Engineer: The surface this nanobody covers is a largely hydrophobic patch where a helix meets a strand, with aspartates along its rim. It belongs to a surface-adhesin protein E-like domain-containing protein from unclassified Dysgonomonas, possibly just one domain of it.

Target: MHKILFSFVFIFTTFLTYAQNTIDDKWKLFAVTEDGVEVYLDTTSIKRVNNEYRVLSKKVYATALAKENYKETFVAAFSKTEKKPEKVAKKMKRWDDLAYTIVEYSFDCLNKRFRTLTITDYSSKNKEIVKTKTPKNRGWTNIEGDDMGDLMRFFVCDYEQ

Starting nanobody: QVQLQESGGGLVQAGGSLRLSCAASGNISSIAFMGWYRQAPGKEREFVAGIIFDRTAYADSVKGRFTISRDNAKNTVYLQMNSLKPEDTAVYYCAAFIALENKFYWGQGTQVTVSS

Structure prediction before any mutation:
Amino acid sequence: MHKILFSFVFIFTTFLTYAQNTIDDKWKLFAVTEDGVEVYLDTTSIKRVNNEYRVLSKKVYATALAKENYKETFVAAFSKTEKKPEKVAKKMKRWDDLAYTIVEYSFDCLNKRFRTLTITDYSSKNKEIVKTKTPKNRGWTNIEGDDMGDLMRFFVCDYEQ
Amino acid sequence: QVQLQESGGGLVQAGGSLRLSCAASGNISSIAFMGWYRQAPGKEREFVAGIIFDRTAYADSVKGRFTISRDNAKNTVYLQMNSLKPEDTAVYYCAAFIALENKFYWGQGTQVTVSS
């Protein structure tokens, strides 16, 4: 009887160690926004493409407010061309199980600016909801300093190949 | 809610060495960056060295001469400054970025003066 109890303890300890070892260290928490979006950077995704550096970011909607704020941008966009609220609501069903967004950024390190290349929304089951691509040479954001953008710039732009 | 305490500045001859320390205290559970900036009279504040997650970065002007290190148990970063030049004369500021607050915190600064 005592040997069975020791076996359960060993299994439980091994499971906890395995779970912690499978938590991917590549996703590092950069910031949490006021409405509760957790912003991660994939530290293994940095690559140089021409004179720009690309990186992946993961946005986890940790609060209902964060999720609703993100979804409101699509409600506003759909309402510009669809005037029937029930049809907008039907289009919004795609986001019912929204869990996170993967953003690909490109950094122009010389001019201290970045842009979004792609935005991909995912469900809690890791299914793609929608993928949006930004037109080339558009959507530049200047990095003013002393913010999350400056932190990302130091990490991405000082990367030595 | 975060306090940064620098120490180790002072006067040193060119070619000499100094070691700066910065200890972080307060609500520090989500430090994403700790490092050093400096500001010389009449100049803008500039990056010197930093640790972001598990990677170090250095300004070109200090590479090979300065080394940043961290003691995670004490939440302290160190800047070992070797082969000091008069151009290194500045007030050195410790900085930390707290991910959960989305905010930079700054120390009060410590003077480093390198004489000929």

Analyst: The structures and their effects on binding are all computed, with nothing measured at the bench. Numbering runs sequentially along each chain, without an antibody scheme. Each mutant is compared with the parent, the best design up to that point.

Engineer: What about isoleucine in place of Ala57, a CDR2 residue resting against target Asp158?

Analyst: The predicted effect is positive, and this mutant becomes the parent. Ile57 still meets Asp158, while binder Trp106 gains target Asp146 and binder Ala99 loses target Phe30. The larger side chain may fill the interface's edge better.

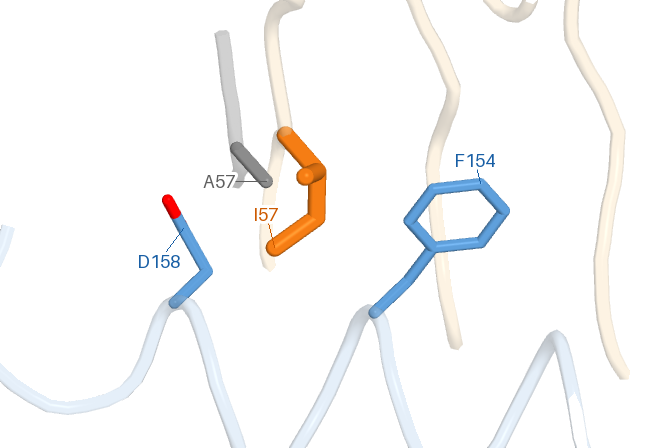
Isoleucine in place of Ala57 near target Phe154 and Asp158, with the old side chain gray, the new one orange and target residues blue. Dashes in these pictures mark polar contacts in a single prediction; the text counts only contacts that most of the models share.

Engineer: Ala99 in CDR3 touches target Leu29 and makes a backbone-to-backbone hydrogen bond with target Val32. And histidine in place of Ala99?

Analyst: It ranks lower. Histidine keeps those contacts, reaches target Phe30 and hydrogen-bonds to Leu29's backbone, and binder Tyr37 gains a hydrogen bond to target Asp150. These gains leave the drop unexplained.

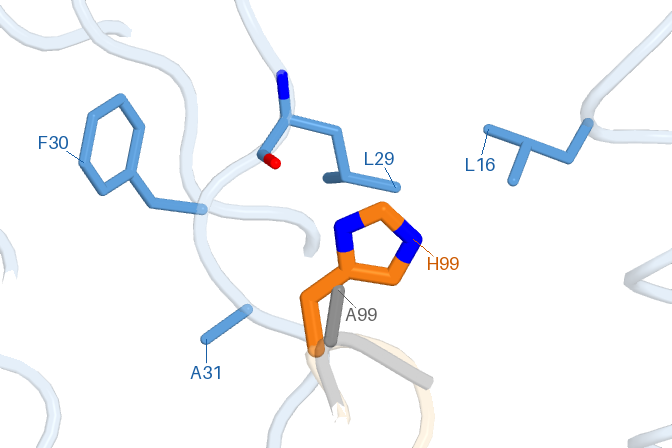
Histidine in place of Ala99 near target Leu29, Phe30 and Ala31, with the old binder laid onto the new pose.

Engineer: Arg55 in CDR2 lies against target Phe155 and hydrogen-bonds to the backbone of both Phe155 and Asp158. What does glycine in place of Arg55 do?

Analyst: The predicted effect is negative. Glycine only grazes target Tyr159, the pose shifts, and binder Ile52, Ile57 and Asn102 each lose a contact. Arginine's long reach probably helps anchor the loop.

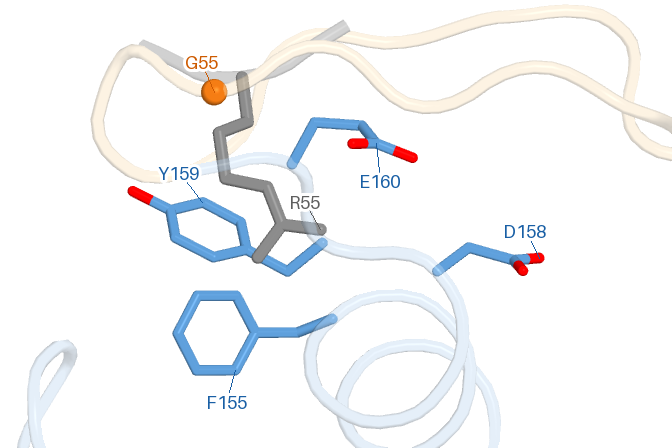
Glycine in place of Arg55 near target Phe155, Asp158 and Tyr159.

Engineer: Ile52, also in CDR2, nestles among target Phe30, Phe154 and Phe155. How does tyrosine in place of Ile52 fare?

Analyst: Far lower in the ranking, with no reliable placement on the target. A rigid ring may be too bulky between those phenylalanines.

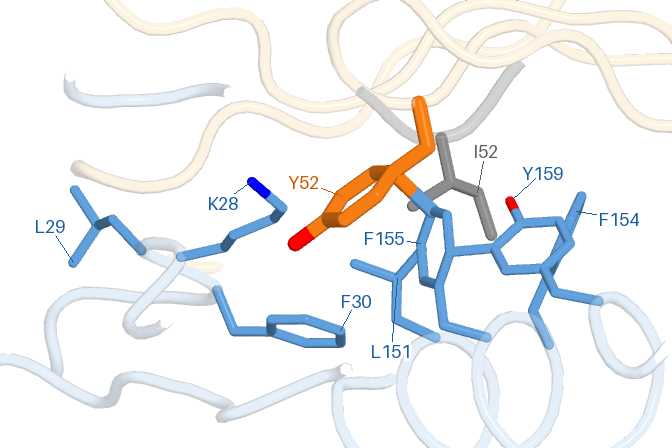
Tyrosine in place of Ile52 near target Phe30, Phe154 and Phe155.

Engineer: Take phenylalanine in place of Ile52, in that aromatic cluster, with isoleucine in place of Arg55, the hydrogen bond donor beside target Phe155.

Analyst: The predicted effect is strongly negative, and the binding mode is uncertain. Crowding at 52 and lost hydrogen bonds at 55 are both plausible, but I cannot separate them.

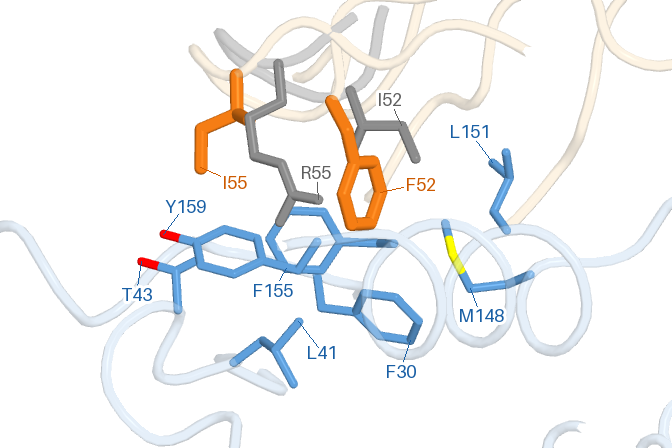
Phenylalanine in place of Ile52 and isoleucine in place of Arg55 near target Phe30, Leu151 and Phe155.

Engineer: In CDR3, Phe97 contacts target Ala31, Met148 and Leu151. What happens with aspartate in place of Phe97?

Analyst: That mutant ranks far lower and finds no convincing pose. It likely misses the ring's broad nonpolar face, and burying a charge there would be costly.

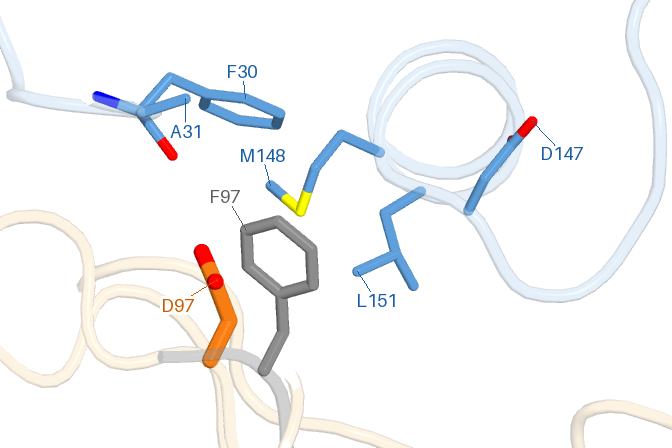
Aspartate in place of Phe97 near target Ala31, Met148 and Leu151.

Engineer: And serine in place of Phe53, the CDR2 ring lying against target Lys28 and Phe30?

Analyst: The predicted effect is sharply negative, with no trustworthy arrangement of the complex. Serine is presumably too small and polar to cover Phe30 and the lysine's hydrocarbon stem.

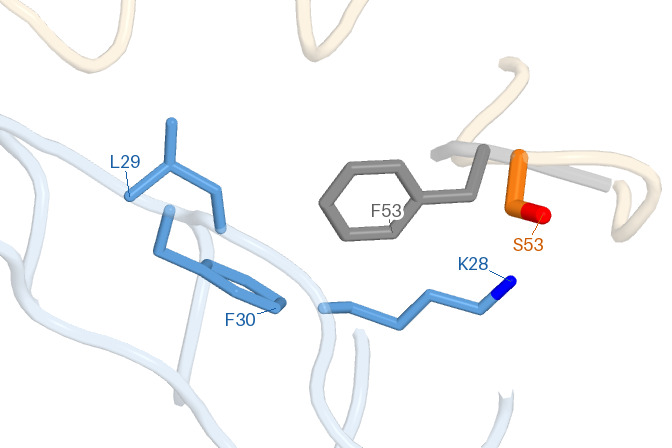
Serine in place of Phe53 near target Lys28, Leu29 and Phe30, with the mutant laid onto the earlier design's pose.

Engineer: Met34 in CDR1 has no consistent contact with the target. What about arginine in place of Met34?

Analyst: It ranks about level, so the parent stays. Arg34 makes no lasting contact either, which may explain the indifference, although binder Arg55 loses its hydrogen bond to target Asp158.

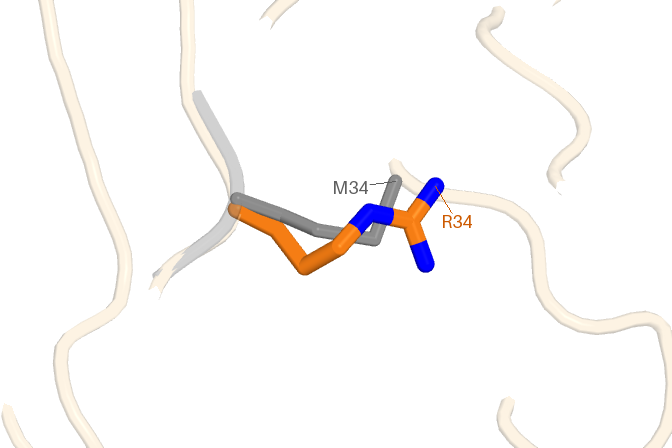
Arginine in place of Met34, with no target residue close enough to draw.

Engineer: Back at the ring touching target Ala31, Met148 and Leu151, what does isoleucine in place of Phe97 give?

Analyst: A large negative predicted effect, and no dependable pose. Since aspartate and isoleucine both fall so far, hydrophobicity alone seems insufficient, and the ring's size and flatness probably matter.

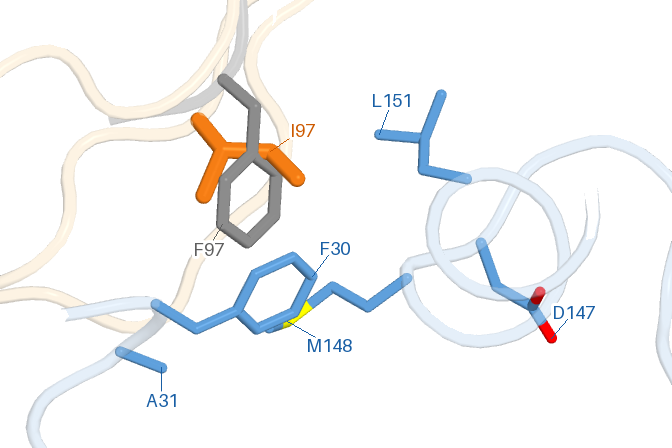
Isoleucine in place of Phe97 near target Ala31, Met148 and Leu151.

Engineer: Glu101 in CDR3 just brushes target Val32. And proline in place of Glu101?

Analyst: The mutant ranks lower. Proline has no persistent contact, binder Leu100 settles against Val32, and binder Trp106 loses target Asp146. Proline's restricted backbone may bend the loop unfavorably.

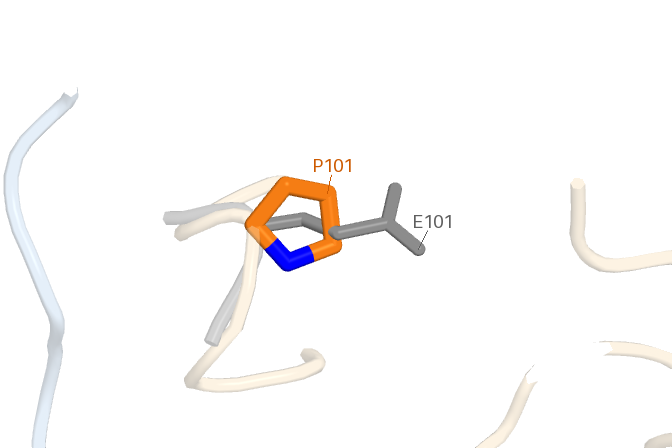
Proline in place of Glu101, with no target residue near enough to show.

Engineer: Phe33 in CDR1 touches target Leu151, and Asn102 in CDR3 touches target Ala31. What of valine in place of Phe33 with methionine in place of Asn102?

Analyst: Together they rank far lower, and the placement becomes unreliable. Valine could leave Leu151 less covered, but neither mutation appears alone, so either may be responsible.

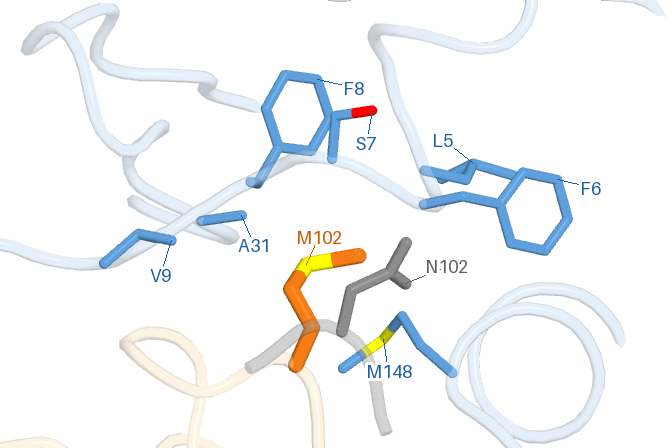
Methionine in place of Asn102 near target residues including Ala31 and Met148.

Engineer: Consider asparagine in place of Ala32 in CDR1, with serine in place of Leu100 in CDR3. Both old residues skim target Leu29, with alanine also near target Phe30 and leucine near target Val32.

Analyst: The predicted effect is neutral, and neither is kept. Asn32 hydrogen-bonds to the backbone of Leu29 and Phe30, Ser100 grazes Val32, and binder Ile52 loses target Phe154. The new bonds may merely replace bonds to water.

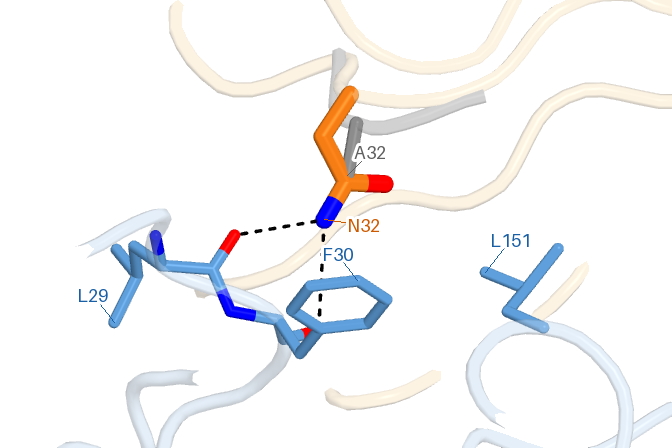
Asparagine in place of Ala32 near target Leu29, Phe30 and Leu151.

Engineer: How about tyrosine in place of Ile52, amid the target's phenylalanines, plus methionine in place of Ala99, beside target Leu29 and Val32?

Analyst: It ranks far lower, without a credible pose. Tyrosine does that by itself, so we learn little about methionine except that it offers no rescue.

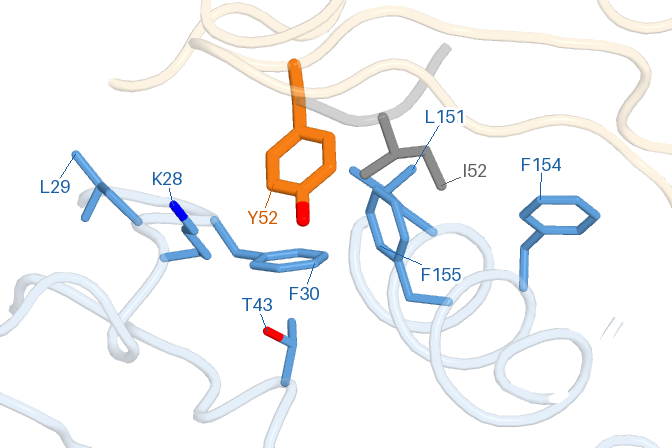
Tyrosine in place of Ile52 near target Phe30, Leu151, Phe154 and Phe155.

Engineer: Arg55 touches target Phe155 and bonds to the backbone there and at Asp158. What about glutamine in place of Arg55?

Analyst: Negative, by the predictions. Glutamine retains the packing against Phe155 but neither hydrogen bond, and binder Phe97 loses target Met148. With the glycine result, this suggests arginine's hydrogen bonding contributes beyond its packing.

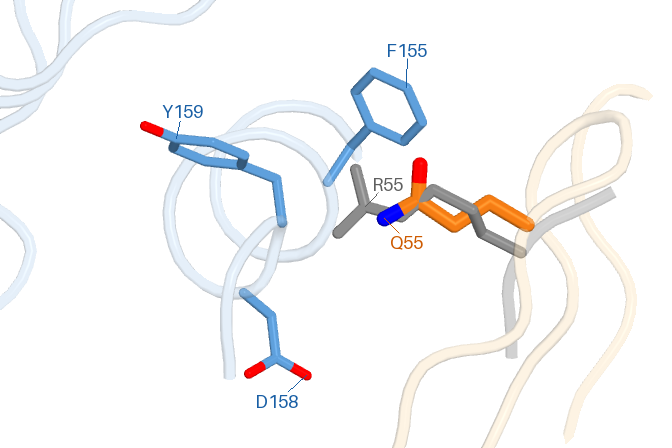
Glutamine in place of Arg55 near target Phe155, Asp158 and Tyr159.

Engineer: And leucine in place of Ile52, which contacts target Phe30, Phe154 and Phe155?

Analyst: This ranks higher and becomes the parent. The pose shifts, putting Leu52 against target Leu151 and Phe155. Binder Tyr37, Phe47 and Phe53 gain target Asp146, Leu151 and Leu41, respectively. Binder Arg55 and Ile57 lose their links to target Asp158, and binder Phe97 loses Leu151. Leucine branches farther from the backbone, perhaps allowing a better fit without a ring's bulk.

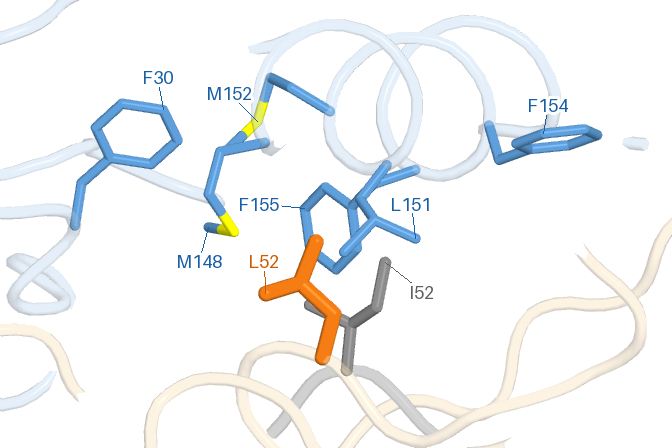
Leucine in place of Ile52 near target Phe30, Leu151, Phe154 and Phe155.

Engineer: Thr56 in CDR2 makes no regular contact, and Leu100 lightly touches target Leu29 and Val32. What about alanine in place of Thr56 with threonine in place of Leu100?

Analyst: The predicted effect is positive, and both carry forward. The contacts are essentially unchanged, so they do not account for the gain, and neither mutation can take the credit alone.

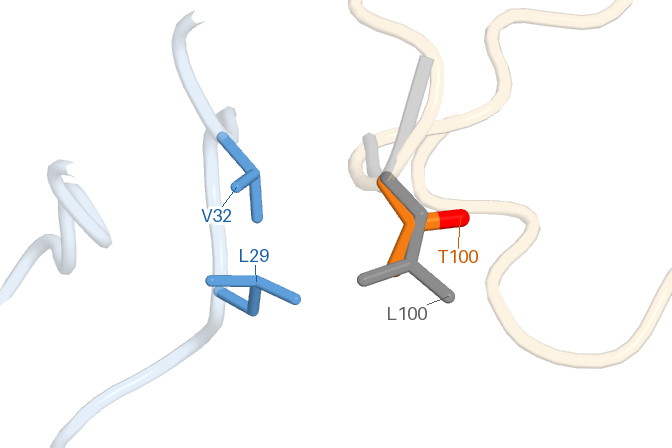
Threonine in place of Leu100 near target Leu29 and Val32.

Engineer: Which design is best overall?

Analyst: That one, carrying Leu52, Ala56, Ile57 and Thr100. It ranks far higher than the start, although its predicted interface is only moderately confident.

Final nanobody: QVQLQESGGGLVQAGGSLRLSCAASGNISSIAFMGWYRQAPGKEREFVAGILFDRAIYADSVKGRFTISRDNAKNTVYLQMNSLKPEDTAVYYCAAFIATENKFYWGQGTQVTVSS

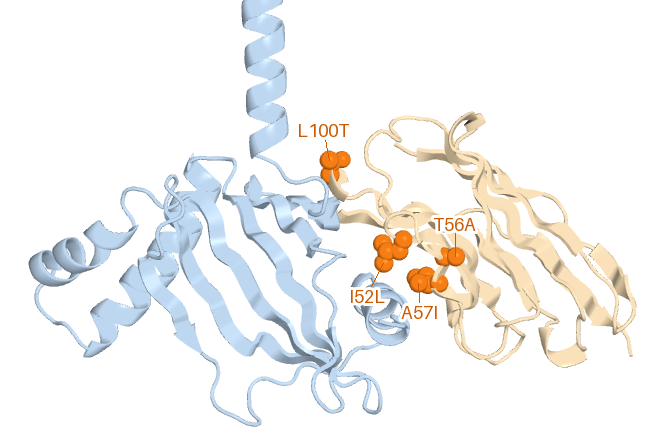
The whole final complex, target pale blue and binder pale orange, with side chains that differ from the start as orange spheres.

Engineer: So what does this target want from a binder?

Analyst: The predictions favor hydrophobic cover for the target's Met148, Leu151, Phe154 and Phe155, and for its neighboring Phe30. On the binder, that means aromatic rings at 53 and 97, leucine at 52 and isoleucine at 57, supported by Phe33, Phe47 and Phe104.

Around that core, they favor binder Arg55 bonding to target Phe155's backbone, and a small Ala99 pairing its backbone with target Val32. The final model also has salt bridges from binder Arg45 to target Asp146 and from binder Lys63 to target Asp158, though no mutant probes them.

They disfavor aromatic rings at binder position 52, smaller side chains at 53, 55 or 97, histidine at 99 and proline at 101. Extra hydrogen bonds alone do not ensure better predicted binding.